User: A valine on a helix, met by a cluster of the binder's aromatic rings, marks this site on a peptidase A2 domain-containing protein from the Microgenomates group.

Target: MTVFLPEVFPYQKLRGDFYPIVSAFVNLRADQPKTKTWALVDSGASISIFRPEIAVQLGIKIERGKPIDLEGVGGSIKGYIHELNLQISHKTIKCSVVFSKNYNVSVNLLGRAGFFESFLITFNEPKKQLTLL

Starting 80-residue minibinder: GKYKFELLKLEELKNLNGEKYLELKFRYRKKGKKRKKATIFLFFDDKKISYYEPLNYPSDPEDYKAIKKYAERVFKKFLR

How do they fit together?

Advisor: Every structure and change in binding here is a computed prediction, with no measurement behind it. The valine is target V56, covered by binder Y21, F41 and F43. Binder N15 to N17 meet the target around Q32 and Q57, while binder Y51 to Y57 run past target K61, I62 and K101.

User: What does L16K do in the binder?

Advisor: L16, in a loop, rests against target Q32, P33, T35 and Q57, with a main-chain hydrogen bond to Q57. The variant ranks lower and has no reliable pose. Lysine's charge may be poorly tolerated where leucine packs.

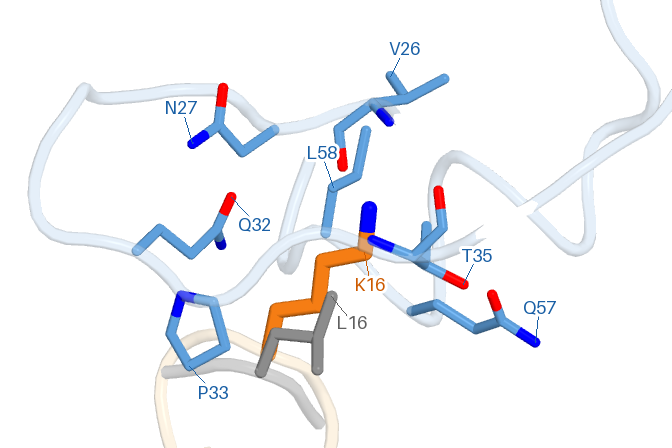
L16K overlaid on the earlier pose, with the old side chain gray, the new one orange and target residues, including P33 and Q57, blue. Only one of the repeated predictions is pictured each time, with dashes for its possible hydrogen bonds; only those that persist from model to model count as bonds in the text.

User: And Y51E?

Advisor: Y51, on the fourth strand, lies against target K61 and hydrogen-bonds to the I62 backbone. The variant ranks about level, so tyrosine stays. Glutamate keeps the K61 contact and adds a salt bridge, but the lost hydrogen bond and reduced packing by binder L16, E53 and P54 may cancel that gain.

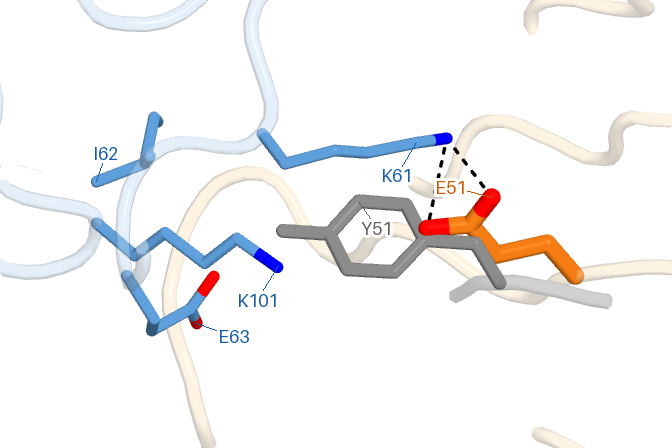
Y51E beside target K61, I62 and E63.

User: What about L16E?

Advisor: Replacing the leucine that touches target Q32, P33, T35 and Q57 is expected to hurt. No dependable pose emerges, but with both charges disfavored, this spot probably prefers a nonpolar group.

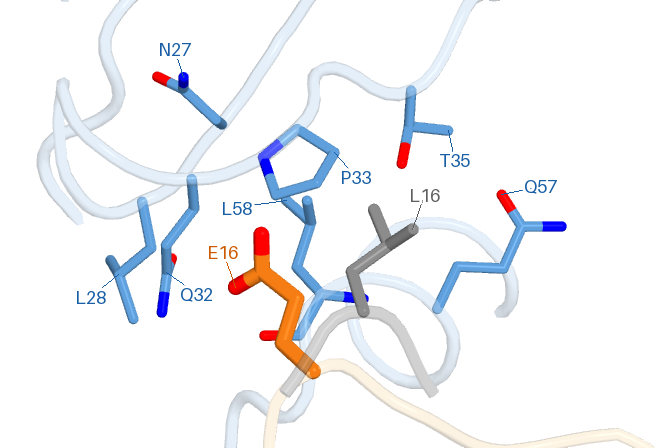
L16E near target Q32, P33 and Q57.

User: How does P54I fare?

Advisor: P54, on the fourth strand, contacts target K101. The variant ranks higher and becomes the best design so far. Isoleucine only grazes K101, while binder L55 trades target E53 for K101, and binder L16 and E53 lose some packing. Removing proline's backbone constraint may let the strand settle differently.

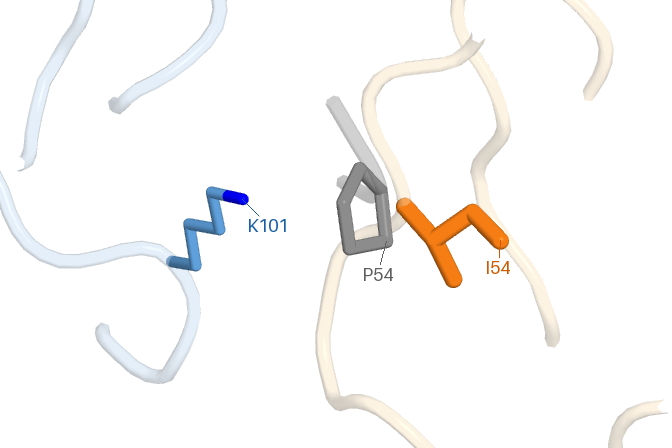
P54I with target K101.

User: And L16K on that design?

Advisor: Here L16 touches target Q32, P33 and L58 and bonds to the Q57 backbone. Lysine is predicted to destabilize the complex greatly. Its placement is uncertain, though shielding a charge from water is a plausible cost.

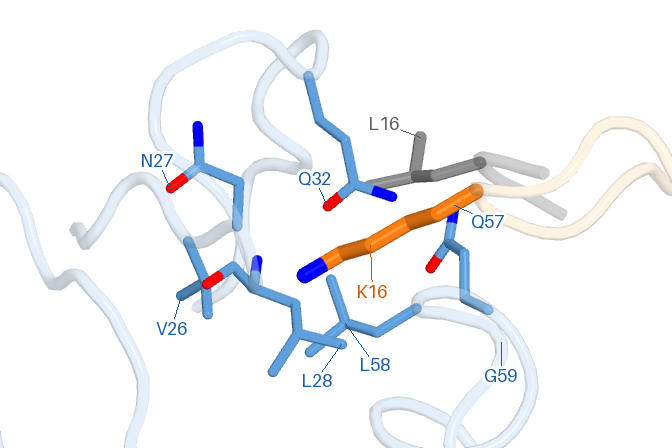
L16K overlaid on the earlier pose, near target Q32, Q57 and L58.

User: What happens with Y21R?

Advisor: Y21, on the second strand, leans on target V56. The variant ranks far lower, without a trustworthy pose. Flexible, charged arginine probably covers valine's methyl groups less well than a ring does.

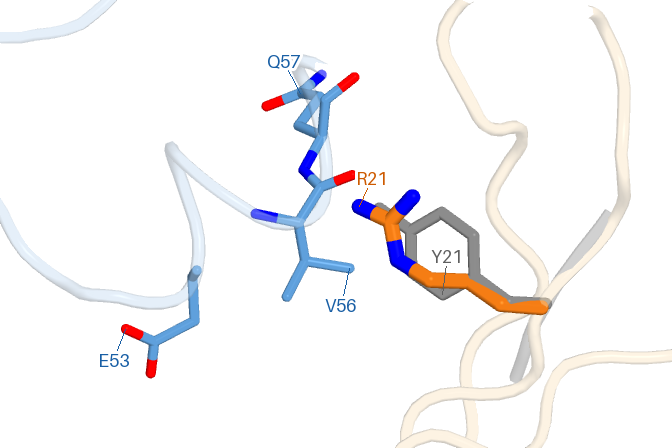
Y21R overlaid on the earlier pose, near target E53, V56 and Q57.

User: And E53K?

Advisor: Binder E53, on the fourth strand, forms a salt bridge with target K101. Reversing its charge is expected to hurt badly. The new contacts are unclear, but lysine would lose that pairing and probably repel target K101 and K61.

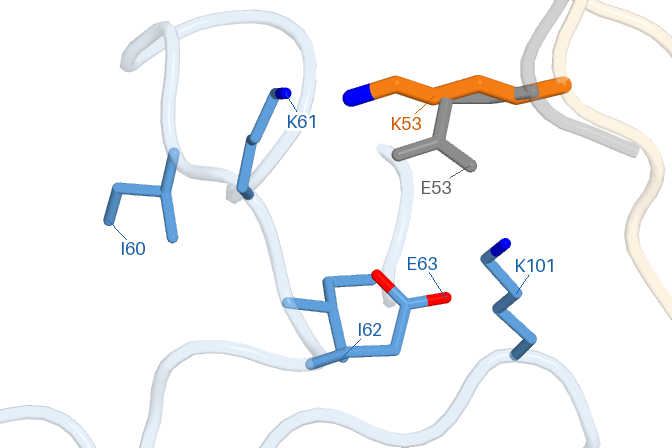
E53K near target K61, I62 and K101.

User: What does N56M do?

Advisor: N56, in a loop, pairs its backbone with that of target K101. Methionine is predicted to stabilize the complex and is carried forward with P54I. Its backbone bonds to target N102 instead, binder E53 gains packing and a hydrogen bond at target I62, and binder L16 regains packing on target Q57. The benefit may therefore be indirect.

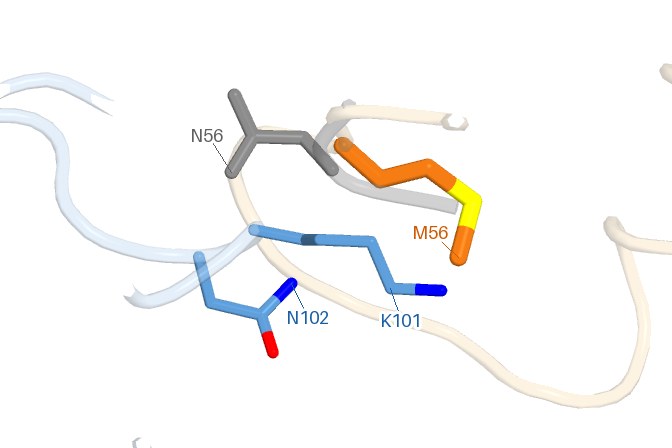
N56M with target K101 and N102.

User: How about Y51D?

Advisor: Y51 rests on target K61. This variant ranks lower. Aspartate makes a salt bridge to K61, but binder E53 loses its hold on target I62 and sits near the like-charged target E63, while binder L16 loses some packing. Unlike glutamate, aspartate may be too short to pack along K61, although the two are judged in different designs.

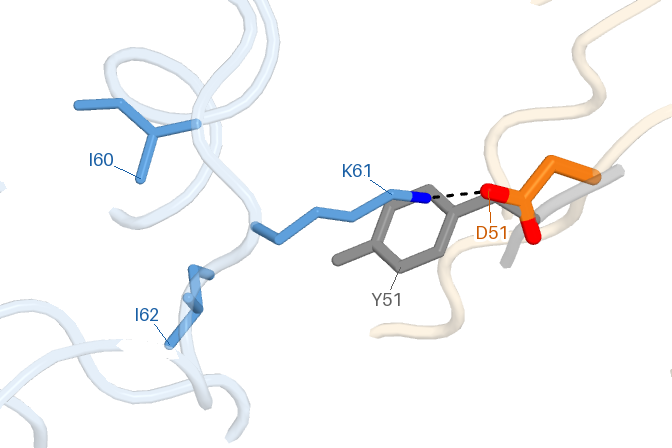
Y51D beside target I60, K61 and I62.

User: And L16M?

Advisor: L16 again nestles among target Q32, P33, T35 and Q57. The substitution is expected to hurt. Methionine keeps the backbone bond but packs against target P33 and L58 only. Binder N17 loses its bond to target R29, and binder E53 its contacts with target I62. Being nonpolar is apparently not enough.

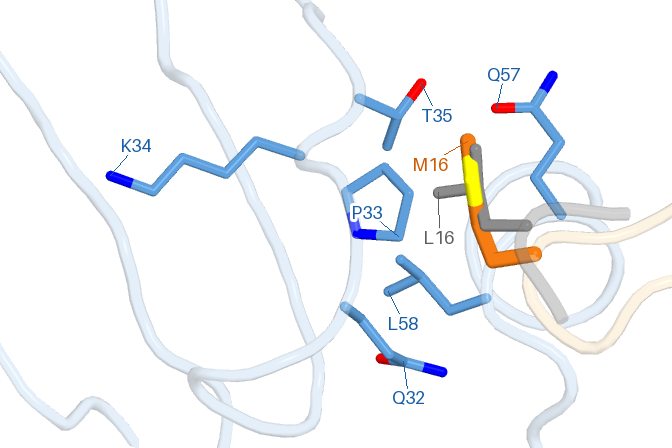
L16M near target P33, Q57 and L58.

User: What about L16K with M56 present?

Advisor: Leucine's partners are still target Q32, P33, T35 and Q57. The variant ranks far lower and cannot be placed reliably, again suggesting that lysine suits this patch poorly.

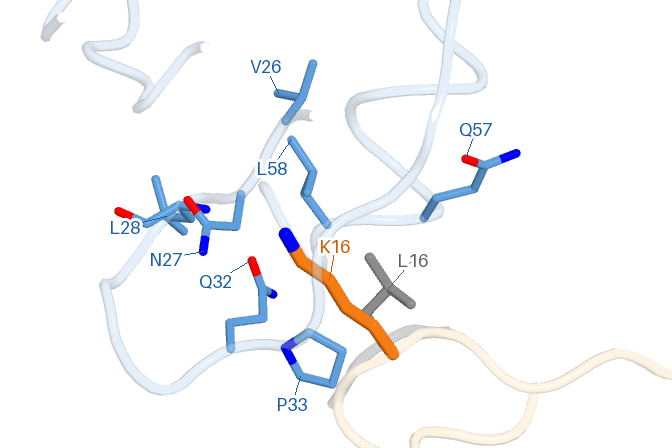
L16K overlaid on the earlier pose, near target Q32, P33 and Q57.

User: What does Y57P do?

Advisor: Y57, in a loop, now lies along target N102, Y103 and N104. The variant ranks higher and is the new best design so far. Proline merely brushes target K101 and N102, while binder M56 swaps its bond to N102 for packing on N102 and N104. Binder L16 loses its packing on target Q57. Proline may stiffen the loop in a useful shape.

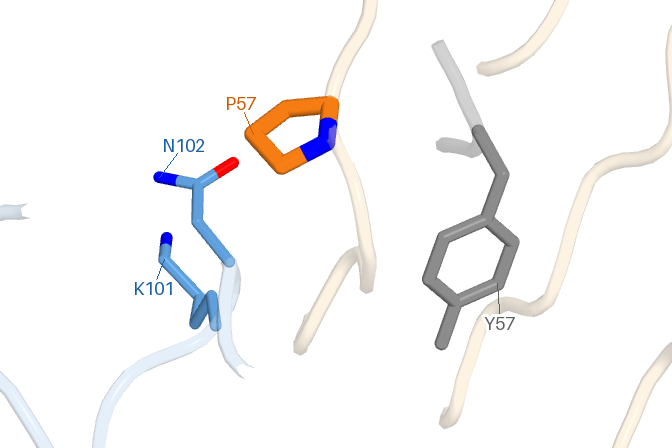
Y57P near target K101 and N102, with the old binder overlaid on the new pose.

User: And L16K alongside that proline?

Advisor: L16 touches target Q32, P33 and T35 and keeps its backbone bond to Q57. Lysine is predicted to destabilize the complex severely. No clear pose results, and the altered loop seemingly cannot make up for leucine's packing.

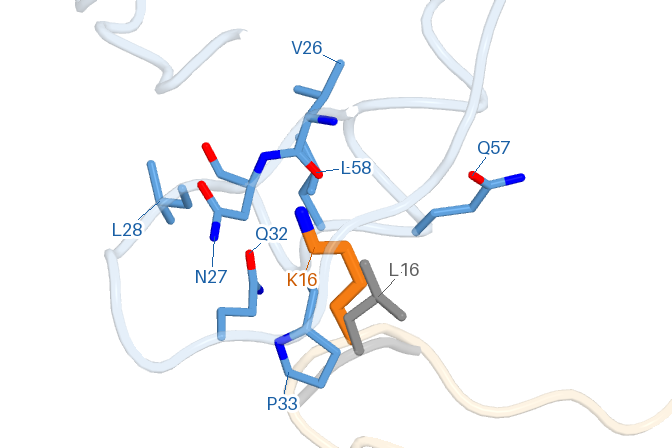
L16K overlaid on the earlier pose, beside target Q32, P33 and L58.

User: How does R27Y+M56N fare?

Advisor: R27, on the second strand, has no lasting target contact, while M56 packs against target N102 and N104 and bonds to the K101 backbone. The pair is expected to help, and both are kept. Y27 also lacks a steady partner. The restored N56 retains the backbone bond and hydrogen-bonds to N102 and N104, and binder L16 packs against target Q57 again. Asparagine may suit this polar loop better once proline follows it, but neither substitution can be credited alone.

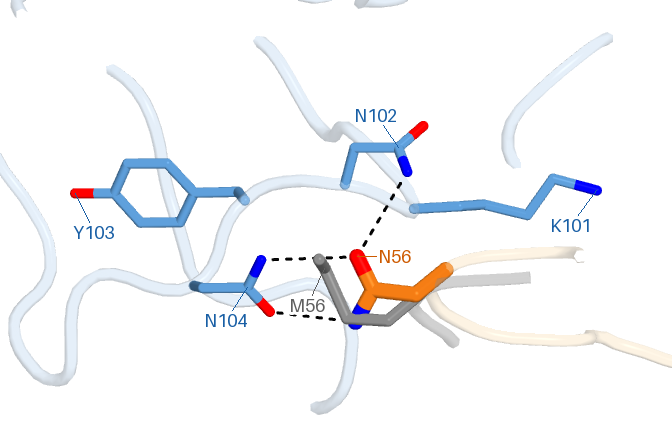
M56N with target K101, N102 and N104.

User: What does L16K do now?

Advisor: It removes the leucine lying against target Q32, P33, T35 and Q57, and the variant ranks far lower. There is no credible pose, so lost nonpolar packing remains an inference.

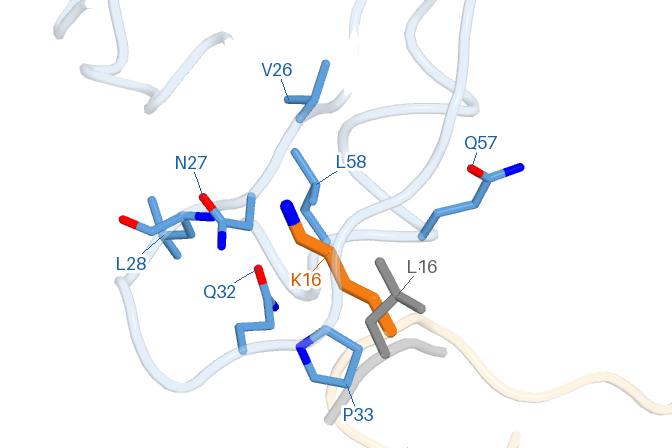
L16K overlaid on the earlier pose, beside target P33, Q57 and L58.

User: And S59D?

Advisor: S59, in a loop, makes no consistent contact with the target. The ranking is essentially unchanged, so serine stays. Aspartate finds no partner either, which probably explains the indifference.

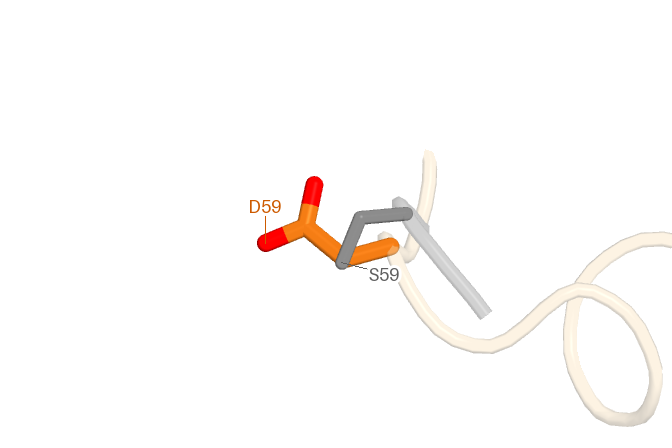
S59D, with no target residue close enough to draw.

User: What about L16E in this design?

Advisor: L16 still meets target Q32, P33, T35 and Q57. Glutamate is expected to hurt greatly. Its contacts are unresolved, but stripping water from a carboxylate here would likely be costly.

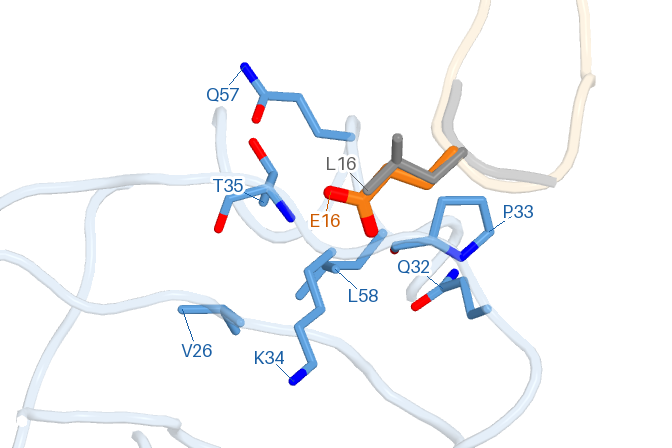
L16E overlaid on the earlier pose, near target P33, T35 and Q57.

User: And L16I?

Advisor: This exchanges the leucine against target Q32, P33, T35 and Q57 for its isomer. The variant ranks far lower, with no reliable pose to explain why. Isoleucine branches closer to the backbone, which may spoil the fit or strain the loop.

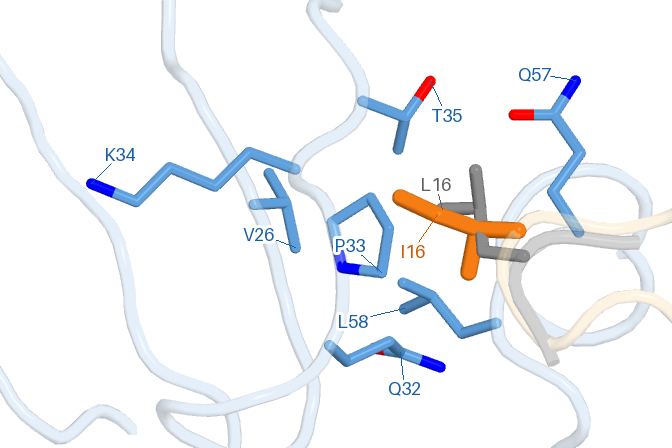
L16I overlaid on the earlier pose, near target Q32, P33 and T35.

User: Which design is best overall?

Advisor: The one carrying R27Y+P54I+Y57P, with position 56 back to asparagine. It ranks far higher than the start, and its interface is predicted with confidence.

Final design: GKYKFELLKLEELKNLNGEKYLELKFYYRKKGKKRKKATIFLFFDDKKISYYEILNPPSDPEDYKAIKKYAERVFKKFLR

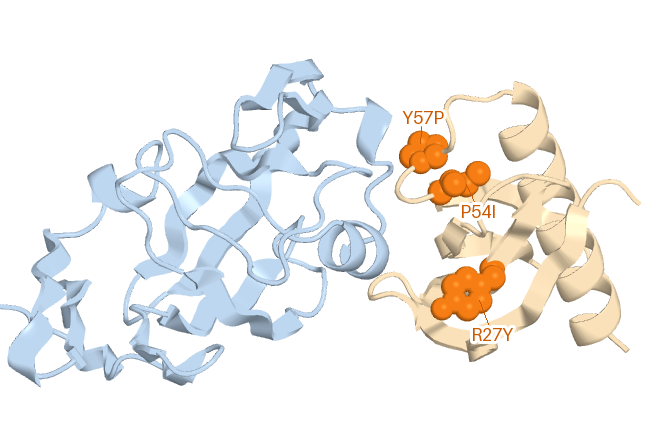
The final complex, with the target pale blue, the binder pale orange and the side chains of R27Y+P54I+Y57P as orange spheres.

User: What does this target want from a binder?

Advisor: The predictions favor leucine specifically at binder position 16, against target Q32, P33, T35 and Q57. They favor an aromatic ring at 21 over target V56, which the unvaried binder F41 and F43 also cover, and glutamate at 53 near target K101. Position 51 accepts tyrosine or glutamate, both long enough to lie along target K61.

Beside the target loop from K101 to N104, they favor binder I54 and P57, probably for backbone shape, since neither touches much. Between them, N56 offers hydrogen bonds, though its advantage appears only together with Y27, and methionine ranks higher before P57 arrives.

The changes to avoid are lysine, glutamate, methionine or isoleucine at binder position 16, arginine at 21, aspartate at 51 and lysine at 53.